Tuning a nanobody against a Spirosoma uracil DNA glycosylase superfamily protein

Target, a uracil DNA glycosylase superfamily protein from Spirosoma (possibly one domain of it): MQEPFFEPWVGENYPSQAPKILVLGESHYGKPEWYTPAFTQYVVKDWALCQKGSSPFFTKIAKILLGKPYEWISLEEEHKLWNRVAFYNYVQQFVGDGPRMRPTPEMWAEAEEALDYVIAQLTPDIVIVTGKELGYHVGTFEKKYTGPAKFCYWTHPSARAFKKEDAVKAFDEAKNNYAK

Starting nanobody (VHH): QVQLQESGGGLVQAGGSLRLSCAASERTDGIYAMGWFRQGPGKEREFAAAISWSGATTYYADSVKGRFTISRDNDKNTVYLQMNSLKPDDTAVYYCAASNSISLSRLVEDGKADYWGQGTQVTVSS

Here is the predicted structure of the unmutated complex.
Amino acid sequence: MQEPFFEPWVGENYPSQAPKILVLGESHYGKPEWYTPAFTQYVVKDWALCQKGSSPFFTKIAKILLGKPYEWISLEEEHKLWNRVAFYNYVQQFVGDGPRMRPTPEMWAEAEEALDYVIAQLTPDIVIVTGKELGYHVGTFEKKYTGPAKFCYWTHPSARAFKKEDAVKAFDEAKNNYAK
Amino acid sequence: QVQLQESGGGLVQAGGSLRLSCAASERTDGIYAMGWFRQGPGKEREFAAAISWSGATTYYADSVKGRFTISRDNDKNTVYLQMNSLKPDDTAVYYCAASNSISLSRLVEDGKADYWGQGTQVTVSS
Repeated sequence: MQEPFFEPWVGENYPSQAPKILVLGESHYGKPEWYTPAFTQYVVKDWALCQKGSSPFFTKIAKILLGKPYEWISLEEEHKLWNRVAFYNYVQQFVGDGPRMRPTPEMWAEAEEALDYVIAQLTPDIVIVTGKELGYHVGTFEKKYTGPAKFCYWTHPSARAFKKEDAVKAFDEAKNNYAK
Repeated sequence: QVQLQESGGGLVQAGGSLRLSCAASERTDGIYAMGWFRQGPGKEREFAAAISWSGATTYYADSVKGRFTISRDNDKNTVYLQMNSLKPDDTAVYYCAASNSISLSRLVEDGKADYWGQGTQVTVSS
């Protein structure tokens, strides 16, 4: 069990939530000079809290978790949502300069140990898994996992194949089951 | 606001033992690491021990490793520092600290805590 290199985003209101929701992305991409433990904090502030702009990834997730998958939401609503949840990218190294680079087997193995630590610390009720390849790797972790958290698997919110209906259905199922 | 209250300090002879307690006054949601720091006479405050919220991970300063044990209550509102084989050099004010970061390394390496207790005096006589 090993701490993640990139410190997870933990919204200021996360500890008081029911359900407690952890959102997993796959990977960070960037230049070597950006490689710091704080990088995920900057990504969330810049693109989920919109200090530099919006991102379809963060906005689509926020809409679904707010129960407004087909509605416009305000910046205030999106800000409040991201302050209620936790988020980090599963892979604990920069994969490369851009998303067409793929994580190595060693990066995937390292990531599994970090997830153990994060779940132990954050005690999420629901883990949202955002991506198909990510889902294969987290699914392997889940087979060994004996805790109470429910895993909710989505295709990547920015992918062409992403369907809000499928994500909503998976999330509703997780919400109905986490209290069992 | 989280308030930390230390107890269990006092005077003890070298070779003796003490157990320090640190209780949070109210809600501890959002606290993911707790630890102990100490400040000896004429010295800067230094790290002694830390424990993660889950209790699964602990860190110790080299000067106390093997003699001190940090632990937490099942209710997660209280942390303990069991101090054995005490030496005169262990004489210090001991401070409880707590962090909102899930990273135990940030508390241990950077000395960054979001909350501090008032401190409890431990005096070890020859």

The site combines the target's N-terminal loop, including Glu3, Glu7 and Pro8, with helical residues at Pro15 and from Tyr117 to Leu122. The starting nanobody's CDR1 meets Pro15, Gln121 and Leu122, its CDR2 meets Ala120 and Gln121, and its CDR3 spans the loop and the longer helical stretch. Numbering is sequential along each chain, with no antibody scheme, and all mutations are in the nanobody. Every structure and effect on binding here is a computed, presumably reasonable guess, and none has been measured.

Trial 1. I102M, in CDR3, ranks far worse than the starting design, which remains the current lead. Ile102 lies against the target's Pro8, Gln121 and Leu122 and makes backbone hydrogen bonds to Tyr117 and Gln121. The methionine variant cannot be placed reliably. Both residues are hydrophobic, so shape probably matters: a long, flexible chain may fit less well than a compact, beta-branched one.

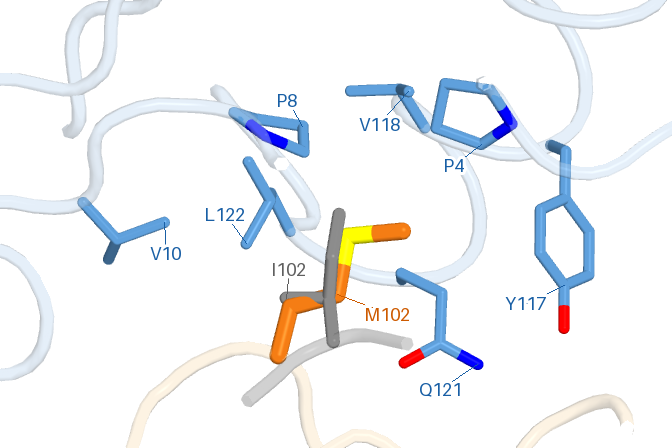
I102M near Pro8, Tyr117, Gln121 and Leu122, with the old side chain gray, the new one orange and target residues blue. In every panel, a dashed line is a polar contact in that particular model; the text follows the consensus of the predictions, so the two can differ.

Trial 2. With G30E in CDR1, T57I in CDR2, and S101T and S103Q in CDR3, predicted affinity falls steeply. In the current lead, Gly30 and Thr57 only graze the target's Pro15 and Tyr117, while Ser101 and Ser103 hydrogen-bond to its Glu7 and Glu3. No dependable binding mode emerges. Larger residues could disturb those two bonds, but any of the four mutations may be responsible.

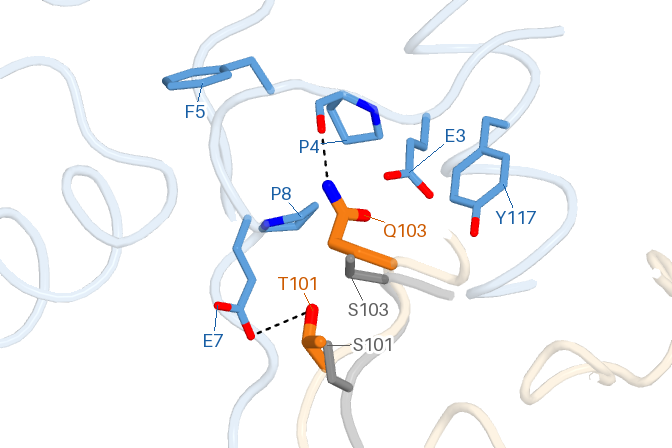
S103Q and S101T beside the target's Glu3, Glu7 and Pro8.

Trial 3. I102W ranks much worse. Ile102's packing between the target's Pro8, Gln121 and Leu122 gives way to an uncertain complex. The indole ring is probably too big for that space, and this result, like methionine's, suggests that hydrophobicity alone is not enough.

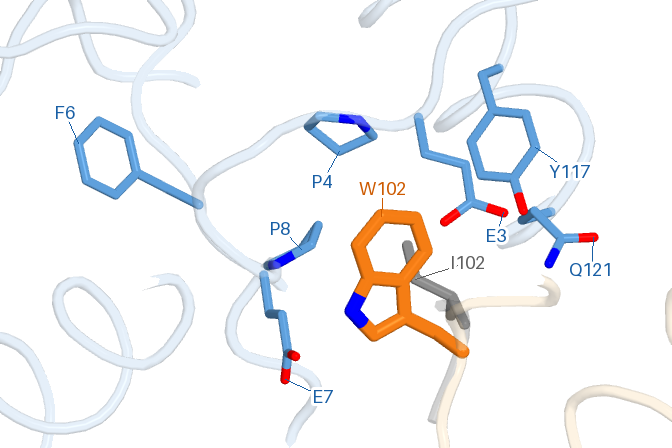
I102W among the target's Glu7, Pro8, Tyr117 and Gln121.

Trial 4. Pairing S103G with R106K in CDR3 makes predicted affinity fall sharply. Ser103 had a hydrogen bond to the target's Glu3 and Arg106 a salt bridge to Glu7, and the variant's position is unresolved. Glycine removes a hydroxyl and loosens the loop, while lysine keeps the charge but loses arginine's forked hydrogen-bonding group. Either could matter.

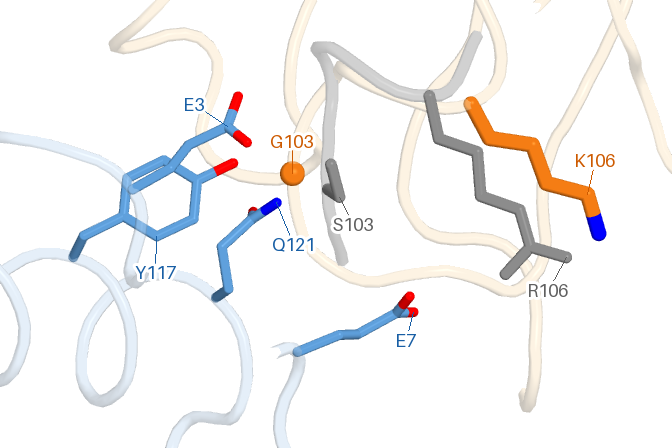
S103G and R106K, laid onto the earlier design's pose, near the target's Glu3 and Glu7.

Trial 5. G30P, in CDR1, ranks far worse. Gly30 merely brushes the target's Pro15, yet the proline variant finds no convincing placement. So slight a contact does not explain the result. Proline may force a backbone shape that suits the loop poorly.

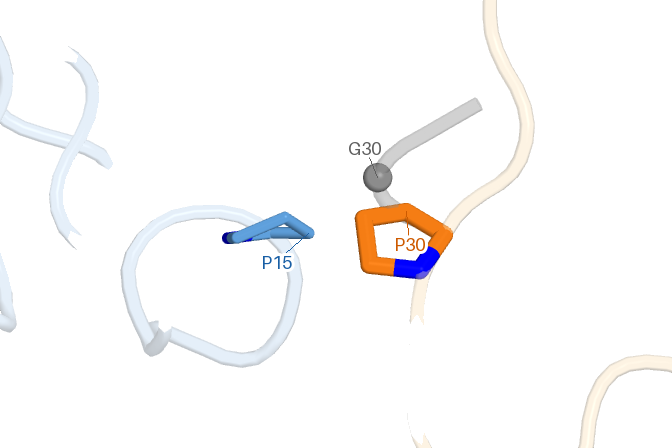
G30P, laid onto the earlier design's pose, next to the target's Pro15.

Trial 6. S105W, in CDR3, leaves predicted affinity about level, and the current lead stays. Ser105 hydrogen-bonds to the target's Glu3 through both backbone and side chain, whereas Trp105 rests against that glutamate. The position evidently has room for bulk, and the packing may roughly repay the lost bonds.

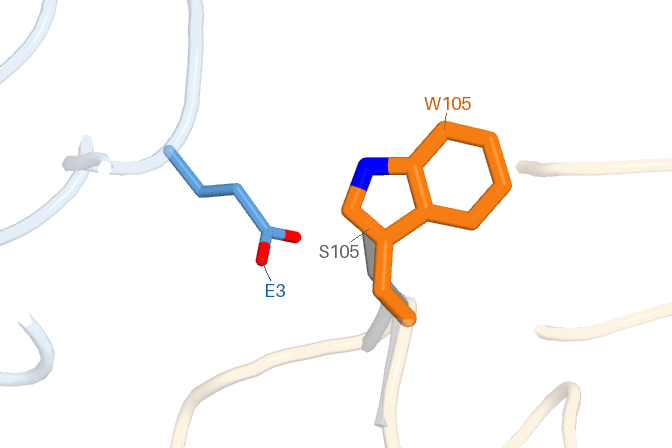
S105W beside the target's Glu3.

Trial 7. For Y32Q, in CDR1, predicted affinity falls a long way. Tyr32 packs against the target's Gln121 and Leu122, with a backbone hydrogen bond to Gln121, but Gln32 only skims Val10 and Leu122. In CDR3, Ile102 loses its backbone bond to Gln121 and Ser103 its bond to Glu3. CDR2 picks up bonds from Ser52 and Thr57 to Gln121, plus Ala56 packing on Ala120, without making up the difference. The aromatic ring seems to help seat the whole interface.

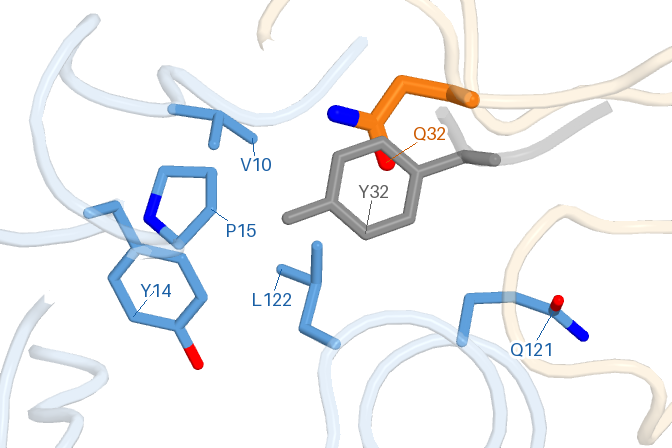
Y32Q near the target's Val10, Gln121 and Leu122.

Trial 8. Y32R together with A56L in CDR2 ranks far worse. Ala56 had no consistent contact, while Tyr32 covered the target's Gln121 and Leu122, and the new complex is too uncertain to read. Putting a charge on that partly hydrophobic patch is a plausible cause, though Leu56 may contribute.

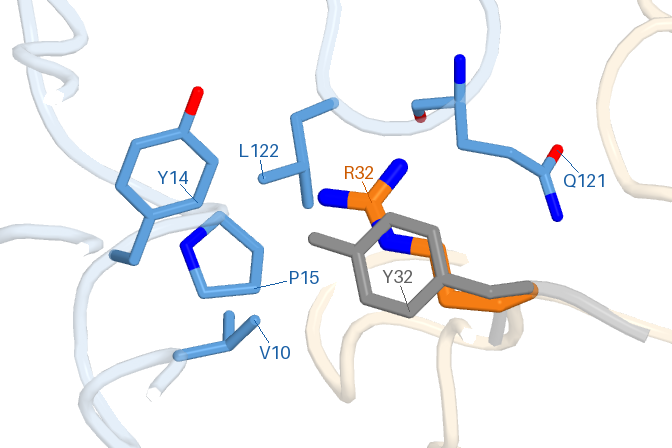
Y32R, laid onto the earlier design's pose, near the target's Val10, Gln121 and Leu122.

Trial 9. With A56D and S105R, predicted affinity rises, and this variant becomes the current lead. Arg105 replaces serine's hydrogen bonds to the target's Glu3 with a salt bridge, packs against Glu3 and Phe5, and hydrogen-bonds to the backbone of Pro4 and Phe5. Elsewhere, Ser54 gains a bond to the target's Gln121, and Ile102 gains packing on Tyr117 while losing its backbone bond to Gln121. A long, positive donor suits this acidic loop. Since Asp56, like the alanine, makes no lasting contact, arginine is the likelier contributor, but it is not tested alone.

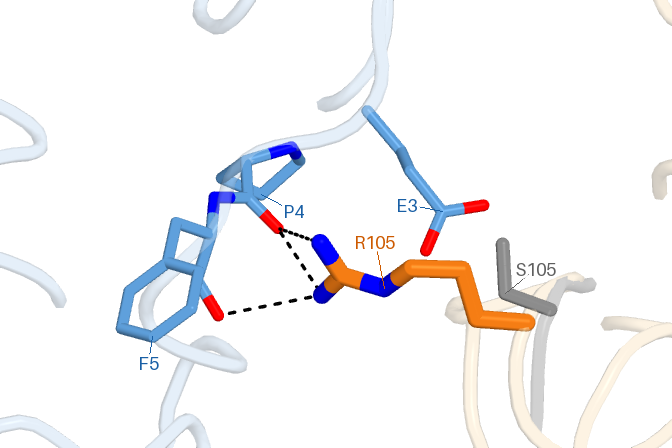
S105R with the target's Glu3, Pro4 and Phe5.

Trial 10. The set Y32M, T57V, I102L and S103D, spread over all three CDRs, ranks far worse than the current lead. Tyr32 and Ile102 both sat against the target's Gln121 and Leu122, Thr57 leaned on Tyr117, and Ser103 bonded to Glu3. The variant has no trustworthy orientation. Losing the ring, moving the branch point at 102 and bringing a negative charge toward Glu3 are all possible causes.

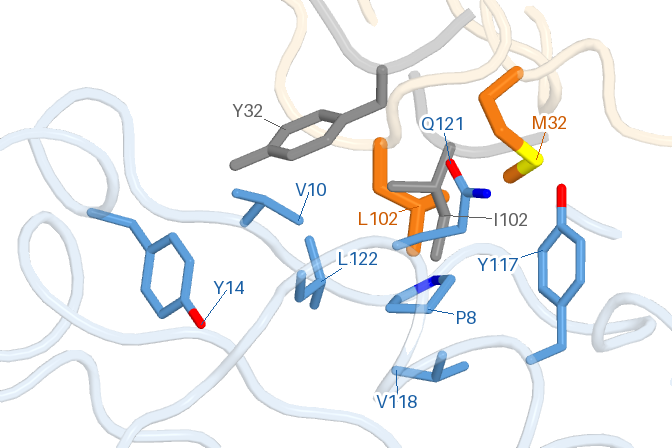
I102L and Y32M around the target's Pro8, Val10, Gln121 and Leu122.

Trial 11. Predicted affinity falls heavily with D29I in CDR1, W53Q and S54L in CDR2, and L104Y in CDR3. Before, Asp29 only just reached the target's Pro15, Trp53 and Ser54 bonded to Gln121, and Leu104's backbone bonded to Glu3. Afterward the nanobody does not settle clearly anywhere. Leu54 cannot supply serine's side-chain bond and may crowd the target's Ala120, but that is one candidate among four.

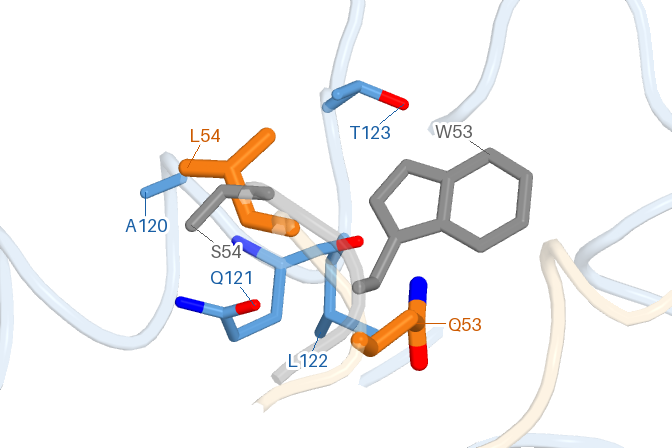
S54L and W53Q, laid onto the earlier design's pose, by the target's Ala120, Gln121 and Thr123.

Trial 12. T57W in CDR2 plus R105H in CDR3 ranks much worse. Thr57 packed against the target's Tyr117, and Trp57 extends that to Ala120 and Gln2, with a hydrogen bond to Gln2. His105, however, hardly reaches Glu3, leaving none of arginine's salt bridge or bonds to the target's backbone, and the nanobody shifts. Shorter, mostly neutral histidine may be the problem, or the tryptophan may push the nanobody out of place.

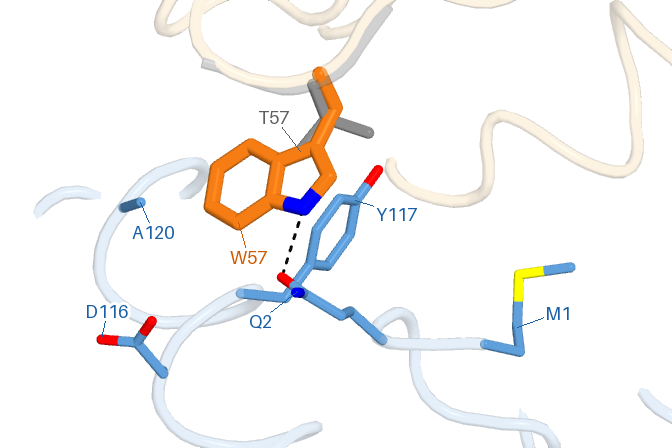
T57W among the target's Gln2, Tyr117 and Ala120.

Trial 13. D29Q, in CDR1, ranks better and is carried forward in the current lead. Where Asp29 makes only glancing contact with the target's Pro15, Gln29 packs against it, and Ser52 in CDR2 gains packing on the target's Tyr117. A longer, uncharged side chain probably lies more comfortably against the proline ring than a short carboxylate does.

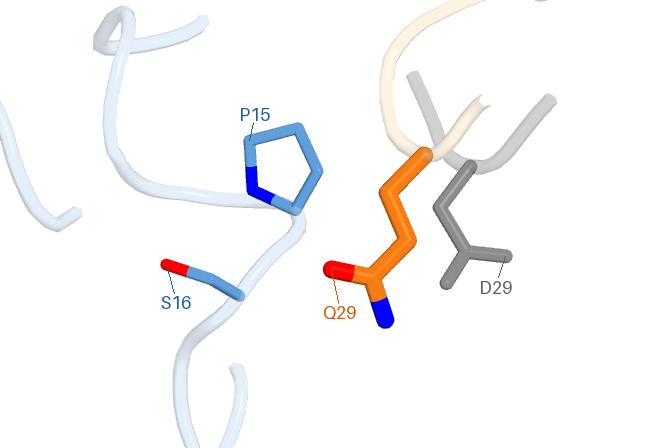
D29Q beside the target's Pro15 and Ser16.

Trial 14. Combining G30P with S52W, S54Q and T57D in CDR2 makes predicted affinity fall drastically. Gly30 lightly touched the target's Pro15, Ser52 and Thr57 rested on Tyr117, and Ser54 engaged Ala120 and Gln121. No reliable complex remains to compare. G30P already did poorly alone, so this says little about the added bulk and charge in CDR2.

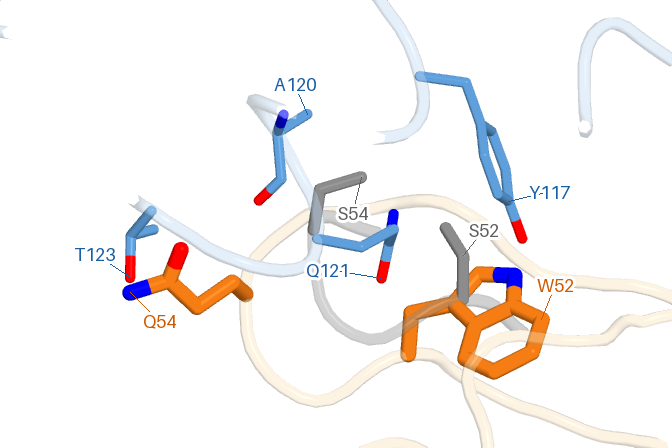
S54Q and S52W near the target's Tyr117, Ala120 and Gln121.

Trial 15. S54T and D56N in CDR2, with I102L and R105G in CDR3, rank far worse. Asp56 only grazed the target's Met1, but the others were well engaged: Ser54 with Gln121, Ile102 between Pro8 and the helix, and Arg105 along Glu3 to Phe5. The variant's placement is doubtful. Glycine removes everything the arginine side chain offered, although the changes at 54 and 102 could hurt too.

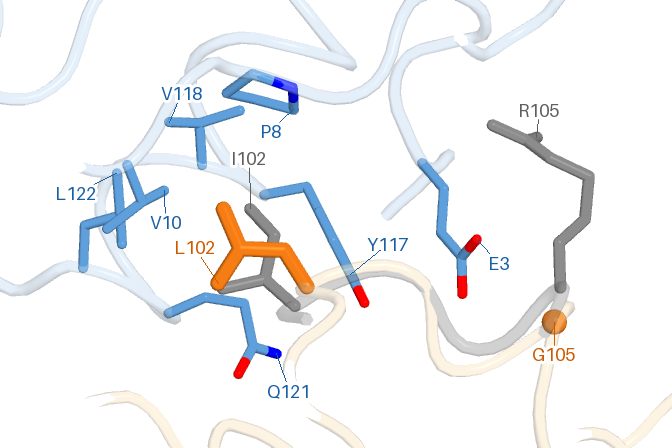
I102L and R105G with the target's Glu3, Pro8, Tyr117 and Gln121.

Trial 16. With S54T and S103N, predicted affinity falls markedly. Thr54 packs against the target's Gln121 but lacks serine's hydrogen bonds to it and its contact with Ala120. Nearby, Trp53 loses its hold on Gln121 and Ser52 leaves Tyr117. Asn103 trades serine's bond to the target's Glu3 for packing on Glu3 and Glu7 and a bond to Pro4's backbone, while Arg105 adds a backbone bond to Glu3. The losses cluster in CDR2, hinting that threonine's extra methyl fits badly, though neither mutation is isolated.

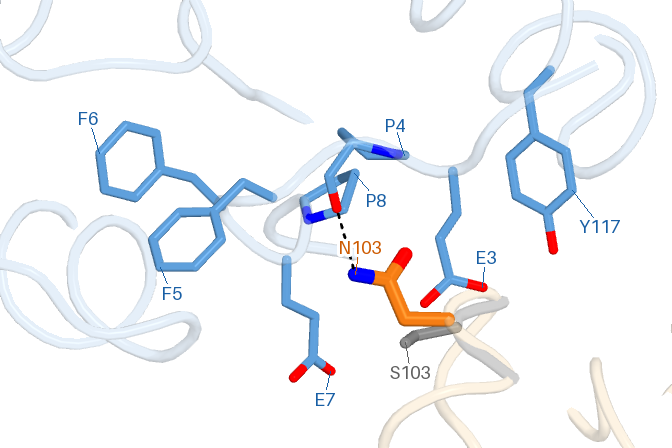
S103N among the target's Glu3, Pro4 and Glu7.

Trial 17. W53K in CDR2, with S101L, I102V and L104T in CDR3, ranks better and becomes the current lead. Lys53 keeps tryptophan's backbone bond and packing with the target's Gln121, though not its contact with Thr123. Leu101 packs against Glu7 where serine hydrogen-bonded. Val102 retains most of isoleucine's packing, drops Val118 and adds a backbone bond to Glu7. Thr104 keeps the backbone bond to Glu3 and adds a side-chain bond and packing.

Elsewhere, the nanobody's Tyr59 now bonds to and packs on Glu3, and Ser103 swaps its Glu3 bond for a backbone bond to Glu7. Arg105 gives up its Glu3 salt bridge and Phe5 packing. Valine's preserved beta branch and threonine's new hydroxyl plausibly help, but the gain belongs to the four mutations together.

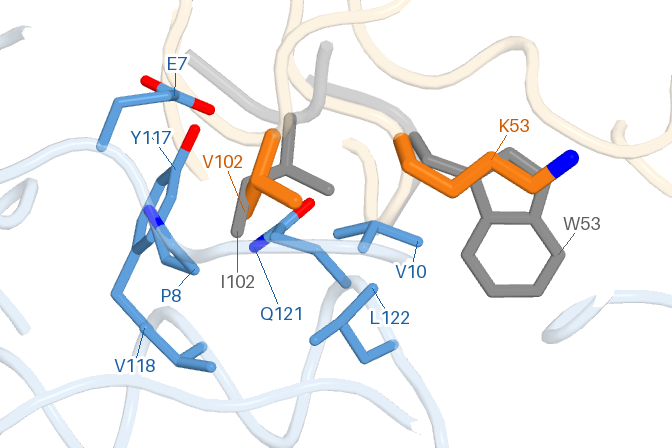
I102V and W53K with the target's Glu7, Pro8, Tyr117, Gln121 and Leu122.

The best design overall is this last one, which ranks far better than the start and has a confidently predicted interface. It carries D29Q, W53K, A56D, S101L, I102V, L104T and S105R.

Final nanobody: QVQLQESGGGLVQAGGSLRLSCAASERTQGIYAMGWFRQGPGKEREFAAAISKSGDTTYYADSVKGRFTISRDNDKNTVYLQMNSLKPDDTAVYYCAASNLVSTRRLVEDGKADYWGQGTQVTVSS

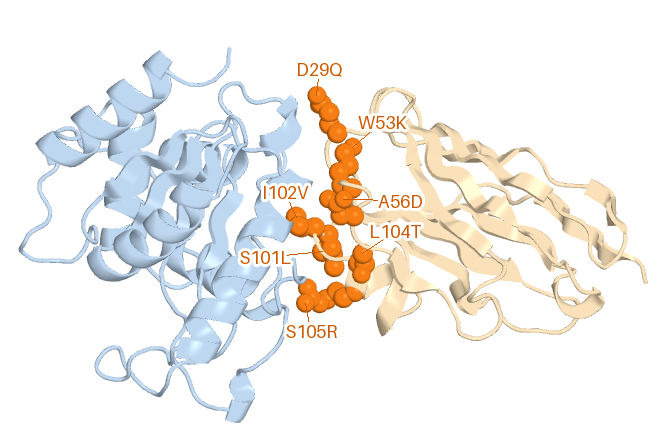
The final complex, with the target pale blue, the nanobody pale orange and side chains that differ from the start as orange spheres.

On the target's helical side, the predictions favor close packing. Nanobody position 102 appears to want a compact, beta-branched hydrophobe, valine or isoleucine, against Pro8, Tyr117, Gln121 and Leu122. Tyrosine at 32 covers the target's Val10, Gln121 and Leu122, and neutral glutamine at 29 lies on Pro15 and Ser16. In CDR2, a small serine at 54 and the backbone of 53 hydrogen-bond to Gln121.

Along the target's acidic loop, they favor hydrogen-bond donors and a positive charge. The nanobody's Tyr59 and Thr104 hold Glu3, while Ser103 bonds to Glu7 and Leu101 packs against it. Arg105 ends up salt-bridged to Glu7, bonded to the backbone of Pro4 and Phe5, and resting on Pro37.

The clearest things to avoid in the nanobody are methionine or tryptophan at 102, proline at 30 and glutamine at 32, each of which sharply lowers predicted affinity alone. Replacing Ser54, Thr57, Ser103 or Arg105 also looks risky, although that evidence comes only from combined mutations.